A nanobody against a VapC family toxin

The target was a VapC family toxin from a type II toxin-antitoxin system of Candidatus Planktophila dulcis, possibly one domain of the full protein. Its site was a patch of helices and loops where aliphatic side chains lay among polar and basic ones.

Target sequence: MATIVLDTSVLIALLKSGDTHHQSAVKATSVRNEYLISAVTLGEALISAFRINEQSGRRRHQLIAKVVSQIVPIDEEIAIHAAQIRAEKNLSLADALISATSYKKKAQLWSCDRDLVKSHRSAVLI

Starting nanobody sequence: QVQLQESGGGLVQAGGSLRLSCAASGSGSHFLLMGWYRQAPGKQREFVAISLIMNTDYAGSVKGRFTISRDNAKNTVYLQMNSLEPEDTAVYYCNVVQDDTDYWGQGTQVTVSA

All structures and binding outcomes here were computational estimates, and none was measured. Residues were numbered sequentially along each chain. Each candidate was made from the reference, the best design so far, and compared with it.

In the starting model, the binder's CDR1 and CDR2 loops lay against target residues including V26, T29, L63, K66 and V67, while CDR3 met target S17, R59 and R60.

The first candidate, D102K, replaced a CDR3 aspartate that formed a salt bridge with target R59. It was predicted to bind worse and could not be placed reliably on the target. Lysine probably turned an attraction to the arginine into a repulsion.

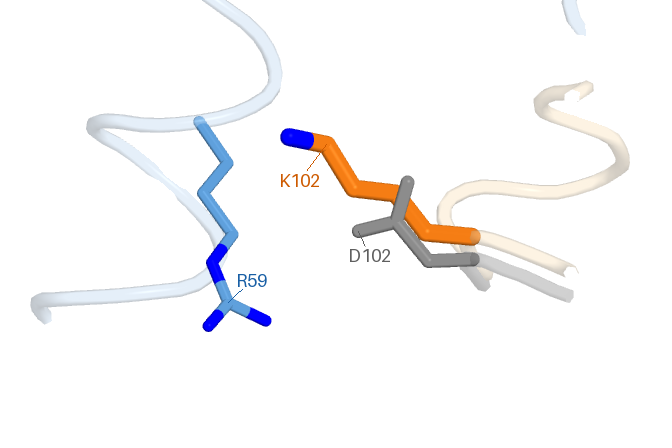
D102K beside target R59, with the old side chain in gray, the new in orange and the target in blue, as in all close-ups. Only one of the repeated predictions is pictured each time, with dashes for its possible hydrogen bonds; the text goes by what most predictions agree on, which may be fewer bonds.

D99S shortened a CDR3 residue that hydrogen bonded to target S17, including its backbone. The substitution was predicted to be harmful, leaving the binding mode uncertain. A lone hydroxyl may have lacked the reach and paired acceptor oxygens of the carboxylate.

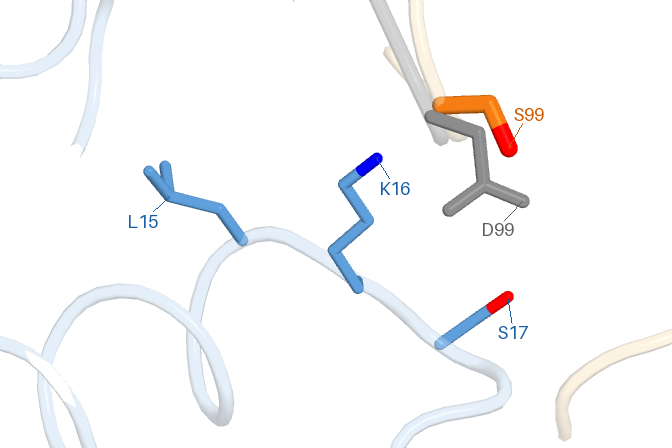
D99S, laid onto the earlier design's pose, with target L15, K16 and S17.

G28S added a side chain at a CDR1 position with no consistent target contact. It scored about level with the reference and was not kept. The serine only grazed target Q23, apparently too peripheral to matter.

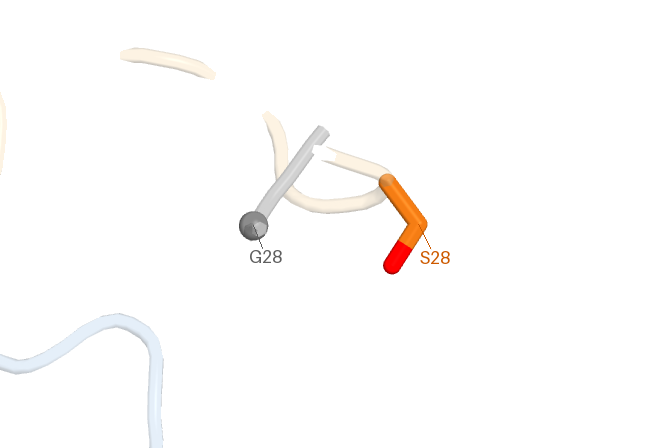
G28S, with the old binder laid onto the new pose and no target residue near enough to draw.

L33M exchanged a CDR1 leucine that just brushed target L63. The change was predicted to be harmless but brought no gain, so leucine stayed. Methionine rested more fully on L63, yet one greasy side chain seemed about as good as the other.

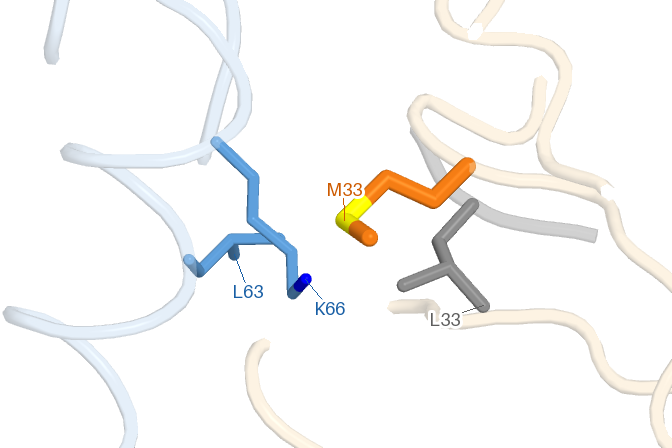
L33M with target L63 and K66.

In CDR2, I53L altered a residue lying against target V26 and T29. It was predicted to strengthen binding and became the reference. Leucine reached target L14 and V67 instead. Binder I50 gained contact with target K66 and binder M54 with target S30, while binder L32 drew away from target V67 and M54 from target Y35. Moving the branch one carbon outward probably suited the hydrophobic surface better.

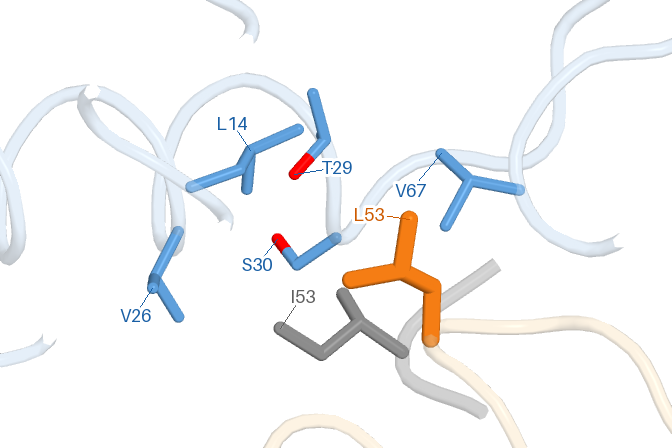
I53L among target L14, V26, T29, S30 and V67.

L32P replaced a CDR1 leucine that now only skimmed target L14, L15 and V67. Predicted binding weakened greatly, and no dependable complex emerged. Such light contacts hardly explained the loss; proline may have distorted the loop by restricting its backbone and removing an amide hydrogen.

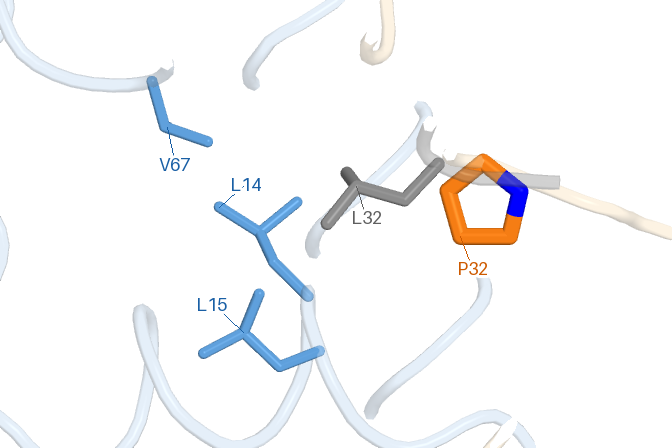
L32P with target L14, L15 and V67.

D100Q neutralized a CDR3 aspartate that lay against target R60 and formed a salt bridge with it. This candidate scored far below the reference, without a trustworthy pose. An amide can hydrogen bond to arginine, but the missing negative charge was the likely problem.

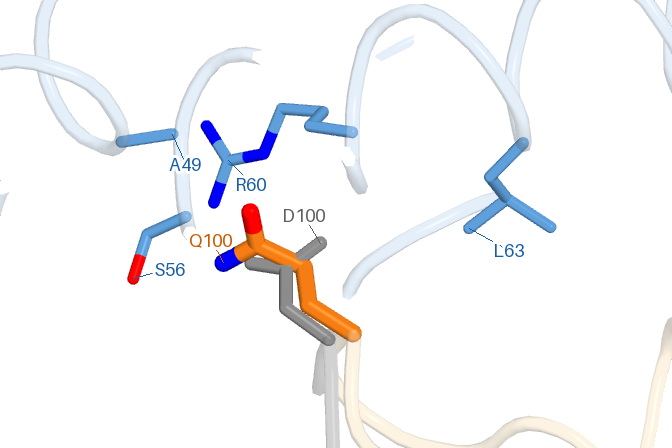
D100Q with target A49, S56, R60 and L63.

L33N put a polar residue in place of a leucine that, in this reference, rested on target L63. It was predicted to bind worse. Asparagine kept that contact, and binder L52 and V97 gained contacts with target L63 and R59, respectively. Holding an amide against a greasy surface probably cost more in lost hydration than these returned.

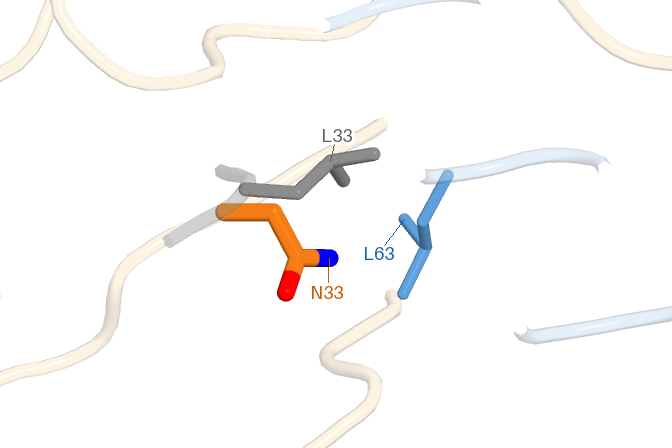
L33N beside target L63.

The next candidate combined I50V, trimming a residue that touched target K66, with D99S, again replacing the hydrogen-bonding partner of target S17. The pair was predicted to be very harmful and gave no reliable placement. D99S had already scored poorly alone in an earlier background, so the share of I50V remained unknown.

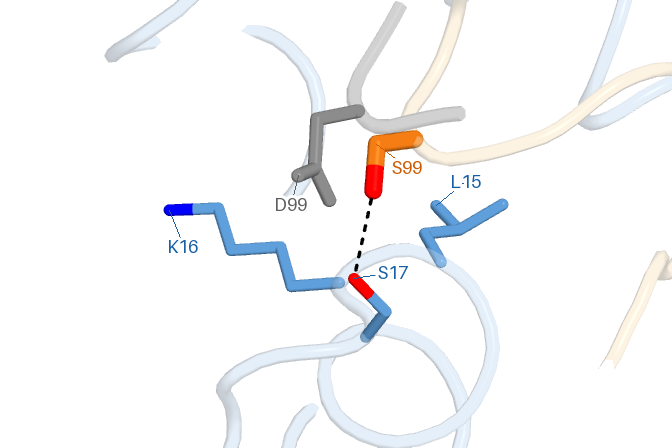
D99S, one of the paired substitutions, with target L15, K16 and S17.

L52R and N95G came together, at a leucine lying on target K66 and V67 and an asparagine at the fringe of target R59. The candidate scored below the reference, and its pose was unresolved. Arginine may have been repelled by K66, or glycine may have loosened the base of CDR3; the two effects could not be separated.

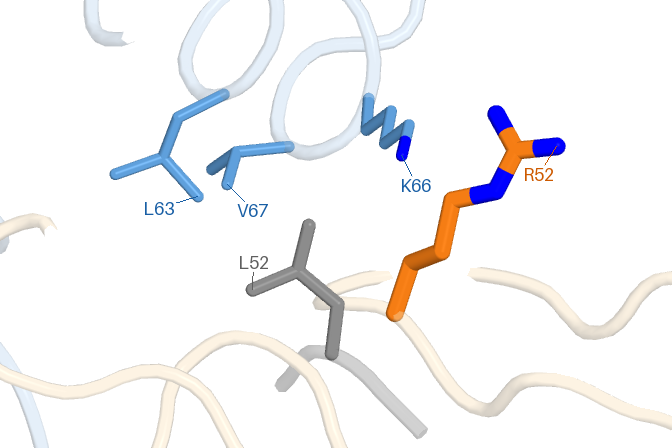
L52R with target L63, K66 and V67.

L52V shortened the same leucine over target K66 and V67. This was predicted to be helpful and was carried forward. Valine kept both contacts, while binder L53 gained target Y35 and binder M54 gained target R32. The smaller side chain may have let its CDR2 neighbors settle closer.

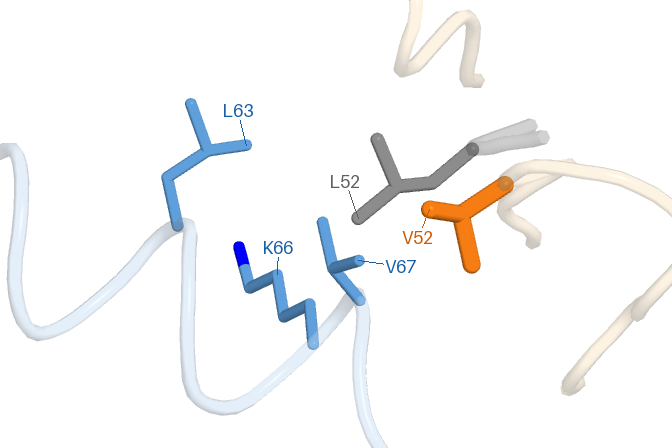
L52V with target L63, K66 and V67.

D99T returned to the aspartate bonded to target S17. The candidate was predicted to bind much worse, with no well-defined complex. As with serine, a short, neutral hydroxyl side chain appeared unable to stand in for the carboxylate.

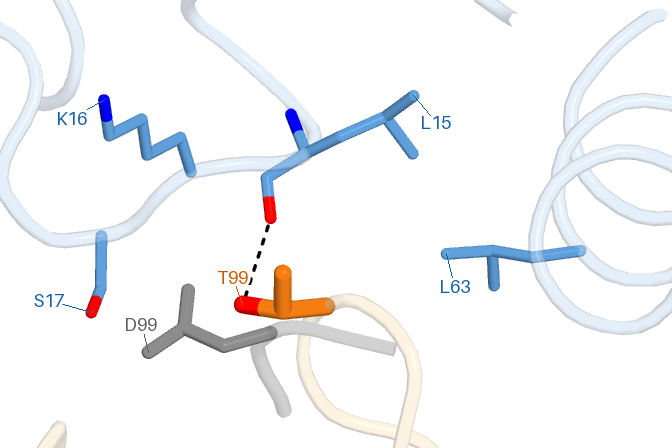
D99T with target L15, K16, S17 and L63.

D100K reversed the charge of the residue paired with target R60. It scored far below the reference and could not be positioned with confidence. Lysine would have removed the salt bridge and brought a positive charge to an already basic patch.

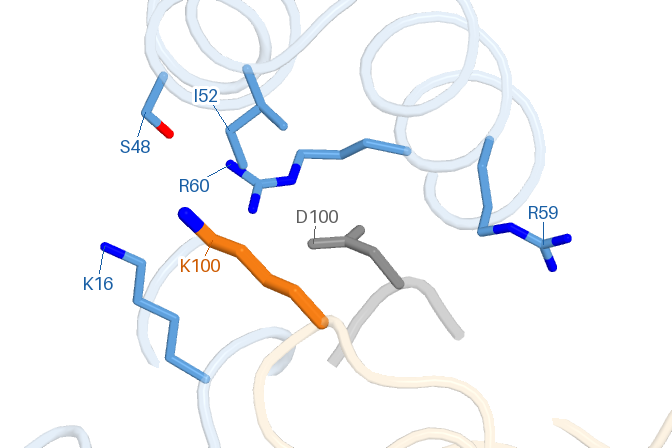
D100K with target K16, S48, I52, R59 and R60.

D100E lengthened that same partner of target R60 by one methylene. Binding was predicted to strengthen, making this the reference. Glutamate retained the salt bridge, leaned on target L63 and hydrogen bonded through its backbone to target R59. Binder L53 was again in contact with target L14, and binder N55 bonded to the backbone of target N33, although binder L33 lost target L63 and binder V52 lost target K66. Since glutamine had similar length and had scored poorly, the extra reach seemed useful only with the charge preserved.

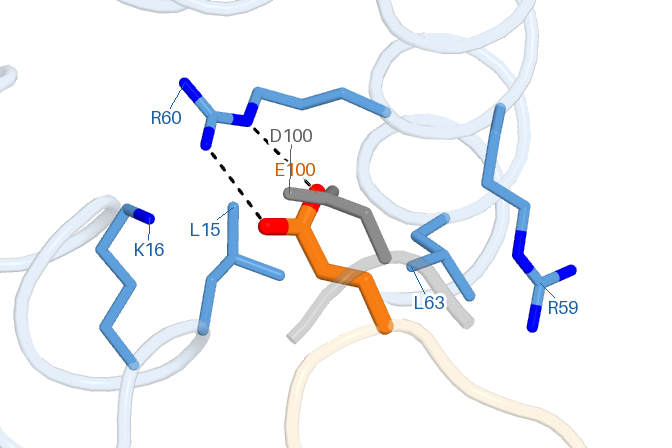
D100E with target L15, K16, R59, R60 and L63.

H30Y and N55R were tried jointly, at a histidine resting on target V26 and the asparagine bonded to the backbone of target N33. The candidate scored above the reference and replaced it. Tyrosine covered target H22 as well as V26, and arginine hydrogen bonded to the backbone of target K66 and V67. Binder M54 gained target V31 and binder E100 gained target L15, while binder L53 left target T29. The broader ring and the long hydrogen-bond donor were both plausible contributors, but neither was tested alone.

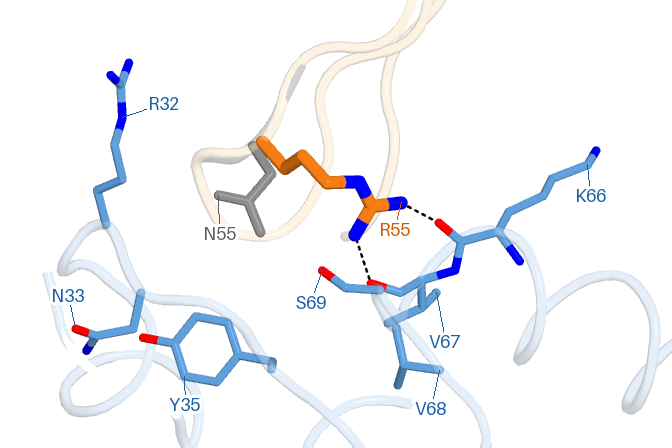
N55R with target R32, N33, Y35, K66, V67, V68 and S69.

L32M changed a leucine that now sat against target V67. It was predicted to weaken binding. Methionine touched target L15, L63 and V67, but binder E100 lost its contact with L15. The longer, more flexible chain may have crowded the glutamate, so touching more residues did not mean a better fit.

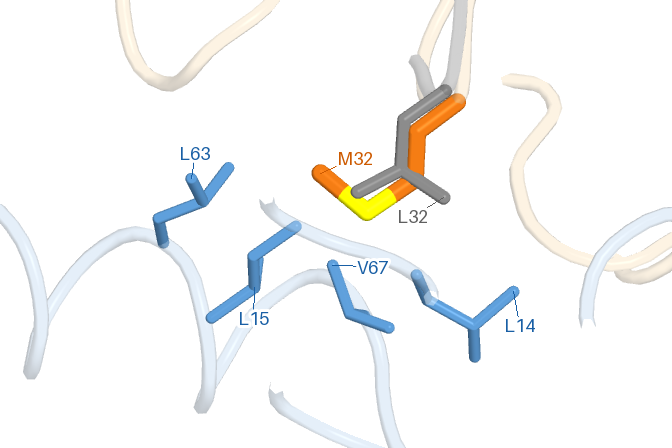
L32M with target L14, L15, L63 and V67.

R55E reversed the charge of the arginine bonded to the backbone of target K66 and V67. The substitution was predicted to be very harmful. Glutamate formed a salt bridge with target R32 instead, while binder L53 lost target L14 and binder M54 lost target S30 and V31. A carboxylate cannot donate hydrogen bonds to backbone carbonyls, and the new pairing probably pulled CDR2 out of position.

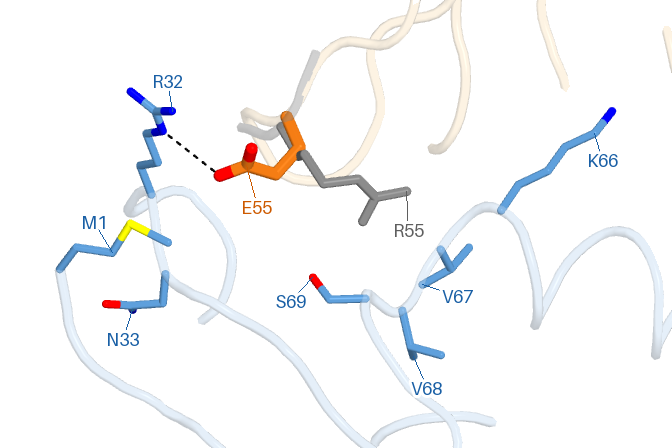
R55E with target M1, R32, N33 and K66 through S69.

L32V shortened the leucine on target V67, and the accompanying E100K replaced the glutamate that touched target L15 and L63 and paired with R60. Together they were predicted to bind far worse, and no credible pose was found. The earlier D100K result made charge reversal a likely cause, leaving the effect of valine undetermined.

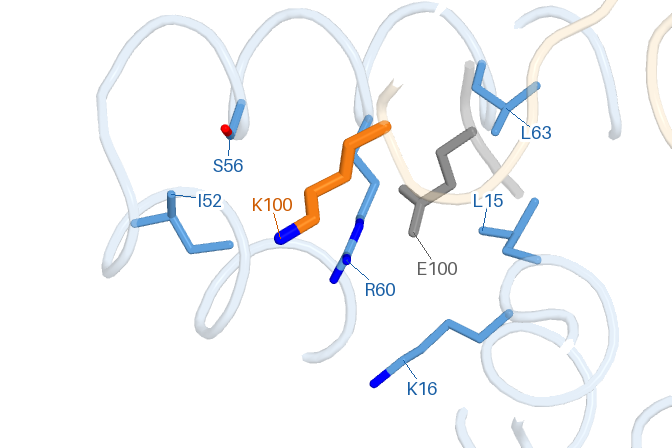
E100K with target L15, K16, I52, S56, R60 and L63.

Y30M replaced the ring over target H22 and V26, while V52W enlarged the valine on target V67. This candidate scored far below the reference. Methionine retained only V26. Tryptophan lay on target K66 and V67 and bonded to the K66 backbone, but binder R55 lost both backbone hydrogen bonds and binder L53 lost target L14. The bulky indole may have displaced its neighbors, though the loss of tyrosine could also have contributed.

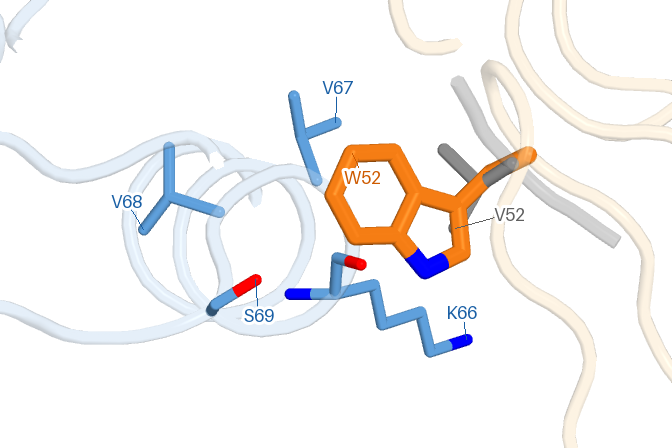
V52W with target K66, V67, V68 and S69.

The best design overall carried H30Y, L52V, I53L, N55R and D100E. It was predicted to bind far better than the starting nanobody, with a confidently modelled interface.

Final nanobody sequence: QVQLQESGGGLVQAGGSLRLSCAASGSGSYFLLMGWYRQAPGKQREFVAISVLMRTDYAGSVKGRFTISRDNAKNTVYLQMNSLEPEDTAVYYCNVVQDETDYWGQGTQVTVSA

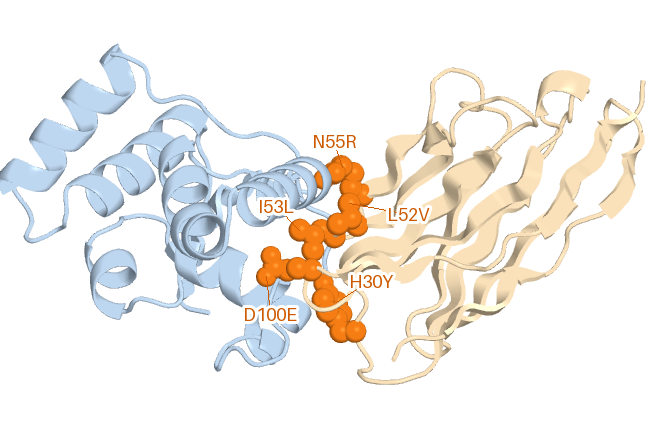
The final complex, with the target in pale blue, the binder in pale orange and side chains differing from the start as orange spheres.

For this target, the predictions favored a closely fitted hydrophobic center. Binder L53 lay on target L14, Y35 and V67, and a compact valine at 52 and leucine at 32 also rested on V67. Position 33 accepted leucine or methionine. Binder M54 and V97 added contacts with target S30 to R32 and with L63, respectively, but were never varied.

Around that center, the predictions favored specific polar partners: aspartate at binder 99 for target S17, and an acid at 100, preferably glutamate, for target R60. Binder 102 also fared better as aspartate than as lysine. Arginine at 55, bonding to the target backbone at K66 and V67, and tyrosine at 30, covering target H22 and V26, were favored as a pair.

The predictions argued against lysine at binder 100 or 102, glutamine at 100, small hydroxyl residues at 99, glutamate at 55, asparagine at 33, and proline or methionine at 32. Large side chains at 52 were suspect, although tested only alongside other substitutions. The single substitutions predicted to help all kept a residue's chemistry and adjusted its shape or reach.